The target is an ArnR1-like winged helix-turn-helix domain-containing protein from Sulfolobales.

Target sequence: MVKCSIEILNAILVAVYDATNGSLSAHVPLEAILRRFPGHLRGDVRRCVKELIKRGLLTLHPTRGSTTYQLTQRGLECATRLIKGEISSIEECY

Starting nanobody, numbered sequentially: EVQLVESGGGLVQPGGSLRLSCAASGFIPGFLSIAWFRQAPGKEREFVAESFLSGTLKYGASVVGRFTMSRDDSKNTVYLQMNSLRAEDTAVYYCAALVLVRGSPPKYYWGQGTLVTVSS

Modelled complex:
């Protein structure tokens, strides 16, 4: 079983923040997240997005044609703190 | 600005070993990992190994079991121990730092490269 590195989890949350421009109402397809990462990491990113959902930092937003991803309120707060340098890891977000 | 300095390249016989070093200097918020890539003449750049700050390691399929990565956190230096070298390992080896830049995709910052030649 391959664990998700904390660095990848942090980077995914920030990537979703950037892709949604910090909006709680915006949602993005998985491809919009994946293309923000080097190719050799995209398998890890695809797997690790699920962990952020389990932690309550992202949520799914189903559409008719695809599944999209969205920040939760906690996810937005956590991403903002990471970006401002107030914390160094999503583990500090409870 | 992050700066990366590779060293340790050279000529080695098949079956031999070589240790590469990559010293990182400078501070950049969002630093995620240091990786090794290589590029043989006429080929695309290939992922070799990566060490995340947390200690997680990742290896390319062509080097698993032969190459190992380690680091000295006190010196911000990573090492690539290359064992059981083959002619196919001949390439310029690049050290790269993965950095999360706000408003952009995560990006590698590249060193200058060090040449490894595996030849009789």
């Amino acid at each position: 079983m391959v664990k998700c590195s904390i660095e990848i989890l942090n980077a995914i949350l920030v990537a979703v923040y950037d892709a949604t421009n910090g909006s709680l109402s915006a949602h993005v397809p998985l491809e919009a997240i994946l293309r923000r990462f080097p190719g050799h990491l995209r398998g890890d990113v695809r797997r690790c997005v699920k962990e952020l959902i389990k932690r309550g930092l992202l949520t799914l937003h189903p559409t008719r044609g695809s599944t999209t991803y969205q920040l939760t309120q906690r996810g937005l707060e956590c991403a903002t703190r990471l970006i401002k340098g107030e914390i160094s890891s999503i583990e500090e977000c409870y | 600005e992050v700066q990366l300095v590779e060293s340790g390249g050279g000529l080695v016989q098949p079956g031999g070993s070589l240790r590469l070093s990559c010293a990182a200097s400078g501070f950049i918020p969002g630093f995620l990992s240091i990786a090794w890539f290589r590029q043989a003449p006429g080929k695309e750049r290939e992922f070799v190994a990566e060490s995340f700050l947390s200690g997680t390691l990742k290896y390319g399929a062509s080097v698993v079991g032969r190459f190992t990565m380690s680091r000295d956190d006190s010196k911000n230096t990573v090492y690539l121990q290359m064992n059981s070298l083959r002619a196919e390992d001949t390439a310029v080896y690049y050290c790269a730092a993965l950095v999360l830049v706000r408003g952009s995709p995560p990006k590698y910052y590249w060193g200058q490269g060090t040449l490894v030649t595996v030849s009789s």

All structures and effects on binding described here come from computation, not experiment.

## Round 1: Positions 32 and 103

We change leucine 32 to proline in CDR1 and glycine 103 to tyrosine in CDR3. The starting nanobody has no reliable placement on the target, so neither old residue has assignable contacts. The pair ranks lower and is dropped. The placement remains uncertain, leaving no way to apportion blame.

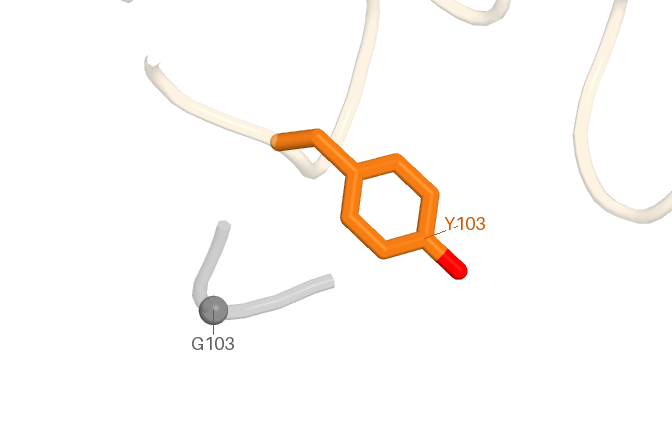
Glycine 103 to tyrosine, with the old binder laid onto the new pose and no target residue near enough to draw; close-ups show old side chains gray, new ones orange and target residues blue. Dashes in these pictures mark polar contacts in a single prediction; the text counts only contacts that most of the models share.

## Round 2: Position 103

The same glycine 103 goes to asparagine, this time alone. This is predicted to strengthen binding and becomes the parent sequence. The nanobody now settles into a defined pose, with Asn103 against target Asp18 and hydrogen-bonded to target Arg36. A small amide plausibly suits this charged patch because it can both donate and accept hydrogen bonds.

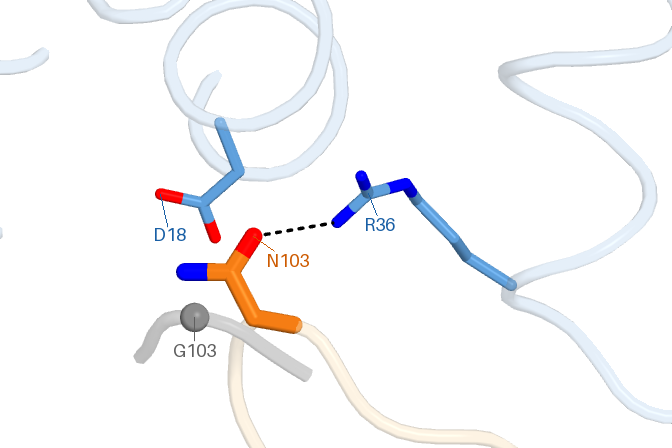
Glycine 103 to asparagine, with target Asp18 and Arg36.

## Round 3: Position 102

Next is arginine 102 to tyrosine in CDR3. The arginine touches target Val14, Asp18 and Ile83, forming a salt bridge with the aspartate. The variant is a poorer predicted binder. Its pose becomes uncertain, perhaps because a neutral ring cannot replace the charge pairing.

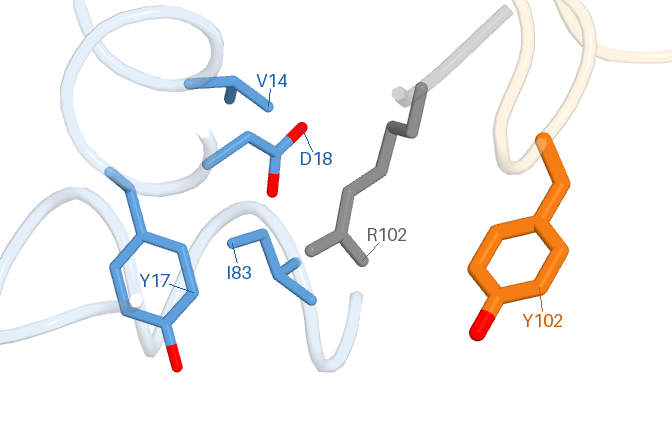
Arginine 102 to tyrosine, laid onto the earlier pose, with target Val14, Tyr17, Asp18 and Ile83.

## Round 4: Positions 50 and 100

Glutamate 50 to histidine in CDR2 comes with leucine 100 to arginine in CDR3. The glutamate hydrogen-bonds to target His40, and the leucine rests on target Phe37. Together they are predicted to be very harmful, and no dependable pose remains. Losing the carboxylate or putting charge on a nonpolar patch could each be responsible.

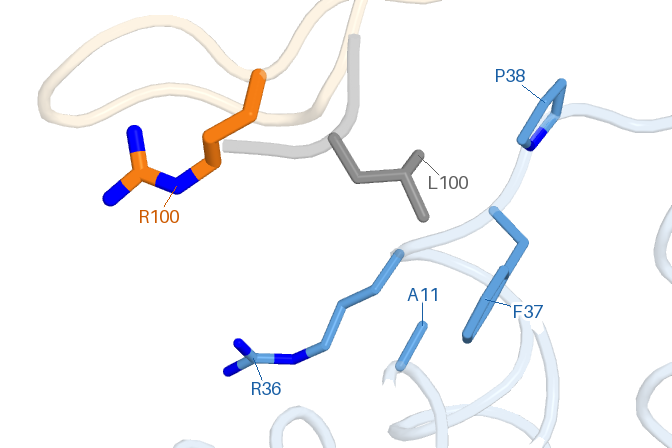
Leucine 100 to arginine, laid onto the earlier pose, with target Ala11, Arg36, Phe37 and Pro38.

## Round 5: Position 54

Here we change serine 54 to tyrosine in CDR2, where the serine hydrogen-bonds to target Glu7 through both backbone and side chain. The design ranks far lower and cannot be placed reliably. Tyrosine keeps a hydroxyl, but probably holds it too far out to reproduce serine's short link.

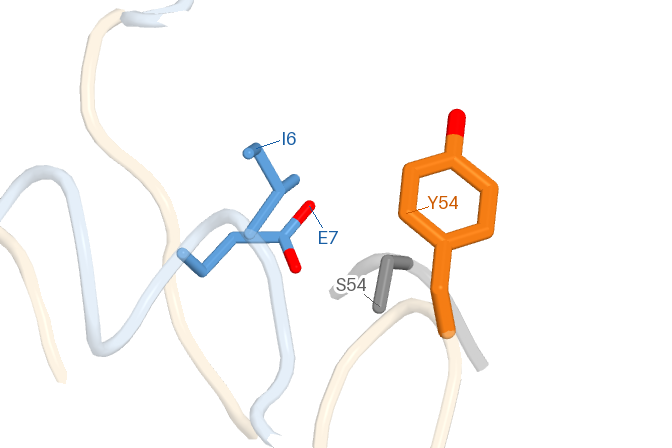
Serine 54 to tyrosine, with target Ile6 and Glu7.

## Round 6: Position 54

The same partner of target Glu7 is varied again, serine 54 to leucine. This is predicted to weaken binding greatly. The pose is again unresolved, and leucine's side chain has no way to hydrogen-bond to a carboxylate.

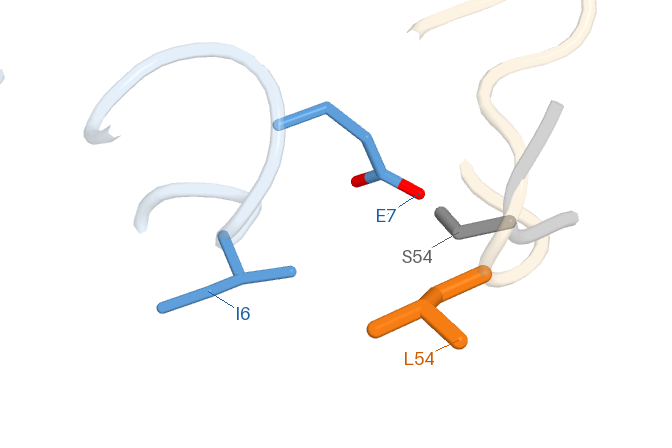
Serine 54 to leucine, with target Ile6 and Glu7.

## Round 7: Position 98

In CDR3, leucine 98 to tyrosine replaces a side chain lying against target Pro38. The result is a much poorer predicted binder. With no trustworthy pose to inspect, I can only suspect that the rigid ring needs more room than it has.

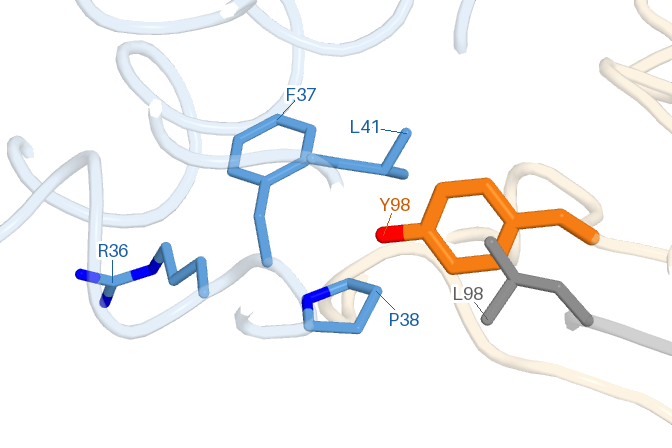
Leucine 98 to tyrosine, with target Arg36, Phe37, Pro38 and Leu41.

## Round 8: Position 54

Serine 54 to histidine puts a polar ring at the position that bonds to target Glu7. It ranks lower. His54 keeps both kinds of hydrogen bond and also touches target Ile6, but CDR3 rearranges: Leu100 trades target Phe37 for Ala11 and Val14, while Arg102 leaves target Val14 and Asn103 loses its packing against target Asp18. Hydrogen bonding alone seems insufficient here, so serine's small size probably matters too.

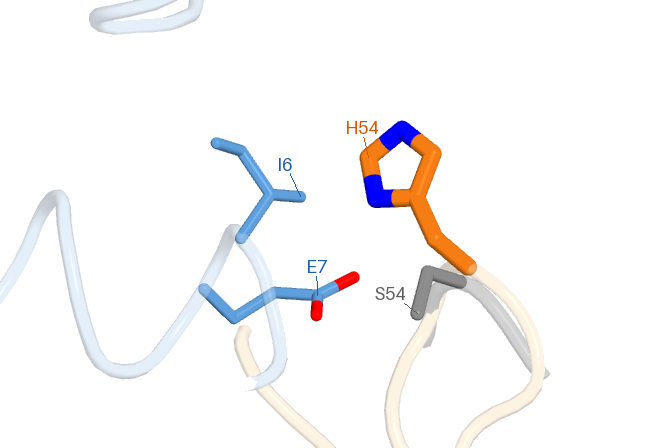
Serine 54 to histidine, with target Ile6 and Glu7.

## Round 9: Positions 100 and 103

We combine leucine 100 to tryptophan with asparagine 103 to valine. The leucine contacts target Phe37, and the asparagine target Asp18 and Arg36. The combination is predicted to diminish binding sharply, and the pose is lost. Tryptophan may crowd the interface and valine lacks the amide, but their effects cannot be separated.

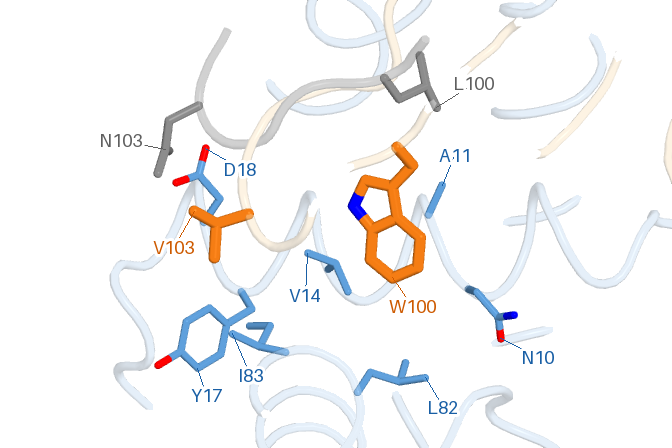
Leucine 100 to tryptophan and asparagine 103 to valine, with target residues including Ala11, Val14, Tyr17 and Asp18.

## Round 10: Position 32

Leucine 32 to isoleucine alters a CDR1 residue that leans on target Glu7. The variant ranks far lower and has no settled placement. Branching nearer the backbone might disturb the loop, though the contacts do not explain so large an effect.

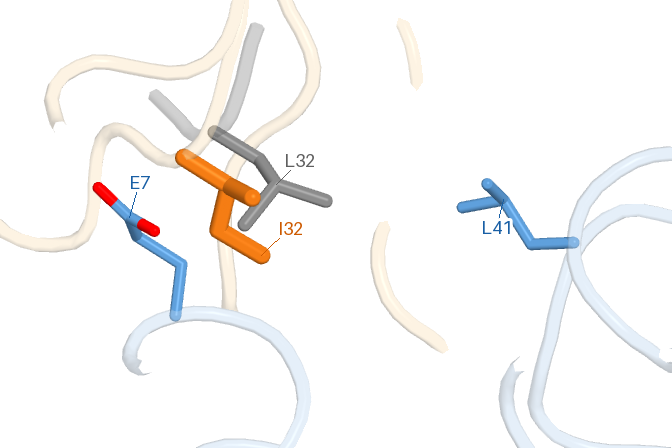
Leucine 32 to isoleucine, with target Glu7 and Leu41.

## Round 11: Positions 29 and 31

Also in CDR1, we change proline 29 to arginine and phenylalanine 31 to tyrosine. Neither old residue touches the target consistently. The pair is predicted to be helpful, and both enter the parent sequence. The new residues make no lasting contact either, so any benefit is presumably indirect, perhaps through loop shape, and cannot be credited to either alone.

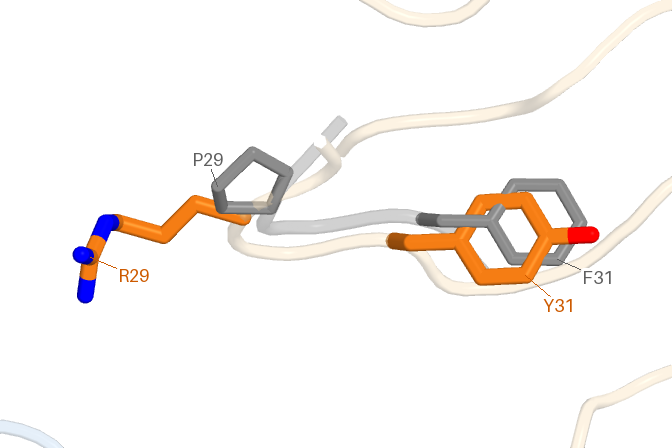
Proline 29 to arginine and phenylalanine 31 to tyrosine, with no target residue near enough to draw.

## Round 12: Positions 32 and 98

Leucine 32 to isoleucine returns alongside leucine 98 to phenylalanine, affecting contacts with target Glu7 and Pro38, respectively. This is a far poorer predicted binder, without a credible pose. The isoleucine was costly alone, so the round says little about the phenylalanine.

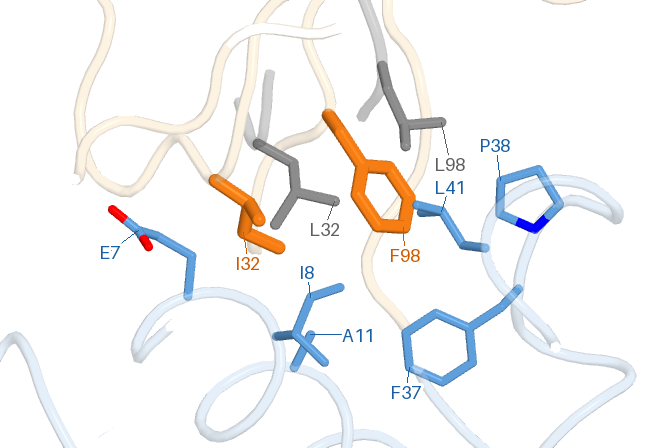
Leucine 98 to phenylalanine and leucine 32 to isoleucine, with target residues including Glu7, Phe37, Pro38 and Leu41.

## Round 13: Position 58

The substitution is lysine 58 to tyrosine in CDR2. The lysine runs along target His40 and Leu41 and forms a salt bridge with target Asp44. The change is predicted to be strongly harmful and leaves the pose undetermined. Tyrosine likely fails to supply lysine's combination of flexible stem and charged tip.

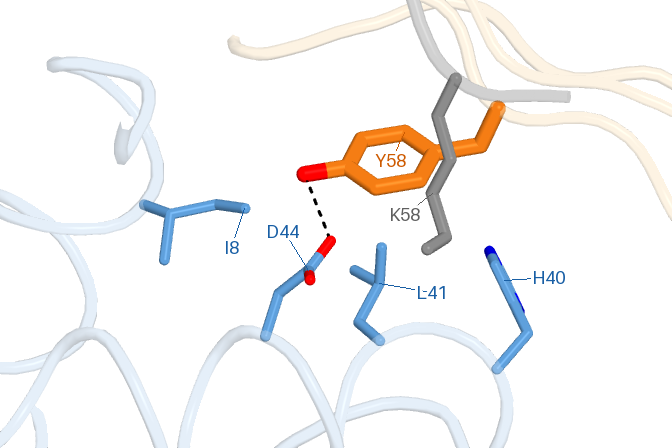
Lysine 58 to tyrosine, with target Ile8, His40, Leu41 and Asp44.

## Round 14: Position 98

Now leucine 98 to phenylalanine is made alone, at the contact with target Pro38. It ranks far lower. The ring reaches target Phe37 and Leu41, but the whole pose shifts. Some contacts appear elsewhere, while the nanobody's Phe52 and Thr56 leave target Ser5 and its Leu100 leaves target Phe37. As with tyrosine, the ring seems to fit poorly in leucine's space.

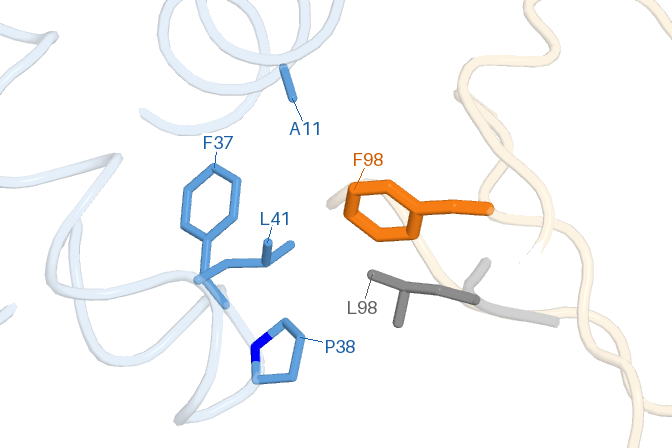
Leucine 98 to phenylalanine, with target Ala11, Phe37, Pro38 and Leu41.

## Round 15: Position 106

Proline 106 to leucine changes a CDR3 residue nestled against target Arg36, Phe37 and Pro38. This is predicted to boost binding greatly and gives a new parent sequence. Leu106 keeps the contact with target Phe37 and makes a backbone-to-backbone hydrogen bond with target Arg36. Proline lacks a backbone NH, so freeing that donor is a plausible explanation. Nearby, Asn103 gains a backbone hydrogen bond to target Asp18, and Leu100 moves from target Phe37 to Ala11 and Val14, the latter vacated by Arg102.

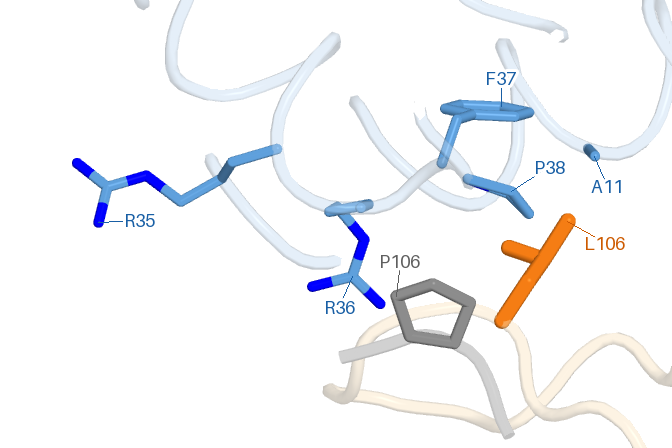
Proline 106 to leucine, with target Ala11, Arg35, Arg36, Phe37 and Pro38.

## Round 16: Position 104

Serine 104 to lysine involves a CDR3 residue that only grazes target Arg36. The substitution is predicted to be harmless but brings no clear gain, so the serine stays. Lysine makes the same glancing contact, suggesting that this side chain points mostly into solvent.

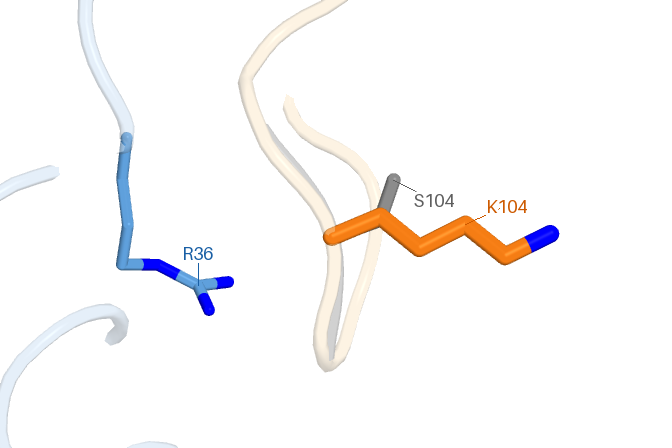
Serine 104 to lysine, with target Arg36.

## Round 17: Position 102

With arginine 102 to methionine, we replace a residue that touches target Ile83 and forms the salt bridge with target Asp18. The variant ranks lower. Methionine spreads across target Val14, Tyr17, Asp18 and Ile83, but the salt bridge is gone and Asn103 no longer packs against target Asp18. Taken with the tyrosine result, this suggests that charge matters more here than extra nonpolar contact.

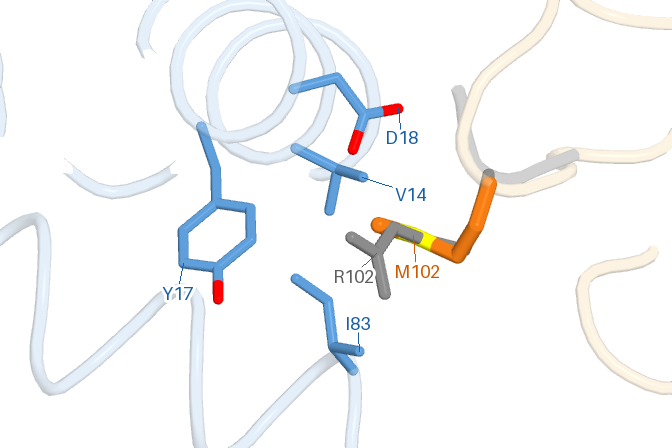
Arginine 102 to methionine, with target Val14, Tyr17, Asp18 and Ile83.

## Round 18: Positions 50 and 100

Glutamate 50 to methionine is paired with leucine 100 to lysine. The glutamate bonds to target His40, and the leucine now covers target Ala11 and Val14. The pair is predicted to weaken binding severely, with no convincing pose. As in round 4, it removes a carboxylate and charges a nonpolar contact, and either could be the cause.

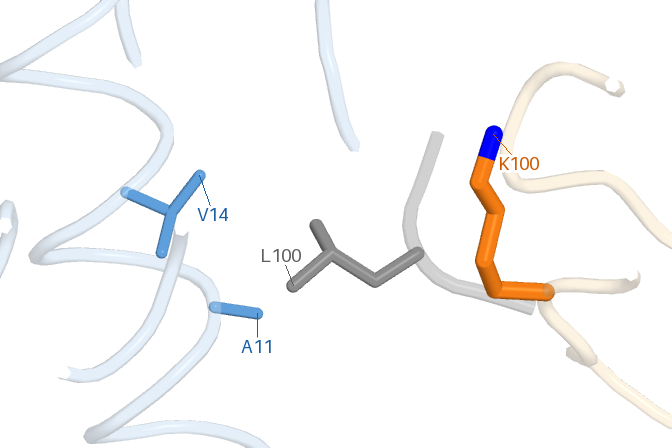
Leucine 100 to lysine, laid onto the earlier pose, with target Ala11 and Val14.

## Round 19: Positions 54 and 98

Serine 54 to tyrosine comes with leucine 98 to proline. The serine bonds to target Glu7, while the leucine now just brushes target Pro38 and Leu41. The design ranks far lower. Tyr54 touches target Ile6 and Glu7 but keeps only the backbone hydrogen bond, and Pro98 makes no persistent contact. The nanobody's Phe52 also leaves target Leu41, and its Tyr108 leaves target His40. The tyrosine was costly before, so proline's share is unclear.

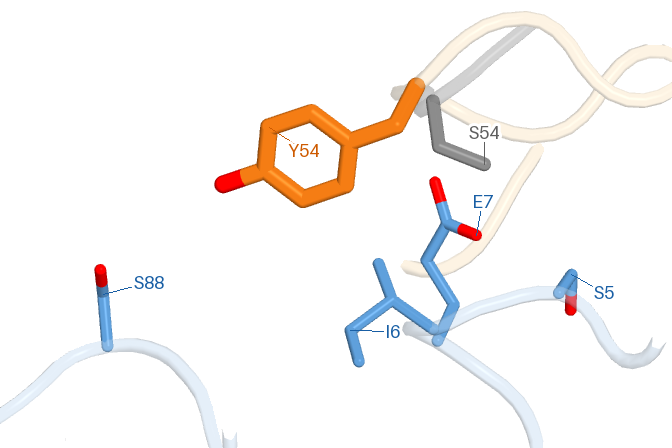
Serine 54 to tyrosine, with target Ser5, Ile6, Glu7 and Ser88.

## What the predictions favor

The best design comes from round 15 and ranks far higher than the start, with a confidently modelled interface. It carries proline 29 to arginine, phenylalanine 31 to tyrosine, glycine 103 to asparagine and proline 106 to leucine.

Final sequence: EVQLVESGGGLVQPGGSLRLSCAASGFIRGYLSIAWFRQAPGKEREFVAESFLSGTLKYGASVVGRFTMSRDDSKNTVYLQMNSLRAEDTAVYYCAALVLVRNSPLKYYWGQGTLVTVSS

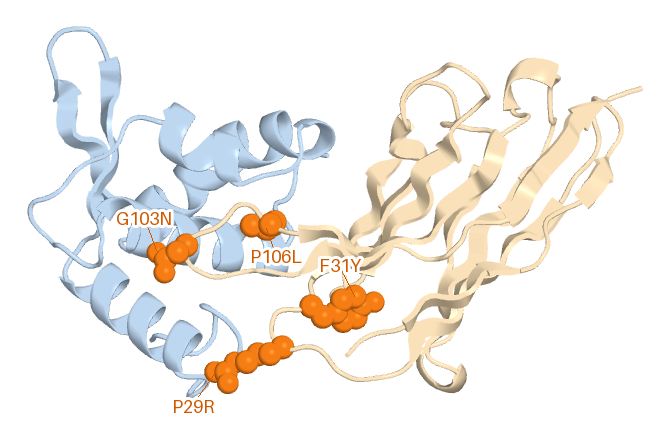
The final complex, with the target pale blue, the nanobody pale orange and side chains that differ from the start as orange spheres.

The predictions favor matching the target's acidic residues with specific partners: a small hydroxyl at nanobody position 54 for Glu7, and positive side chains at 58 for Asp44 and at 102 for Asp18. They also favor an amide at 103, beside target Asp18, and a leucine at 106 whose backbone can pair with target Arg36.

Between these polar anchors, the nanobody's Phe52 covers target Ile8 and Leu41, and its Leu100 covers target Ala11 and Val14. Target His40 is enclosed by nanobody framework residues Phe37 and Phe47 and hydrogen-bonded by nanobody Glu50 and Tyr108. These roles rest mainly on the modelled structure, since positions 50 and 100 change only in pairs and the others are never varied.

Position 104 tolerates lysine, and Arg29 with Tyr31 is worth keeping despite the lack of direct contact. The predictions argue against larger side chains at 54, aromatic rings at 98, isoleucine in place of Leu32, and giving up either salt bridge for a neutral side chain, even one that touches more of the target.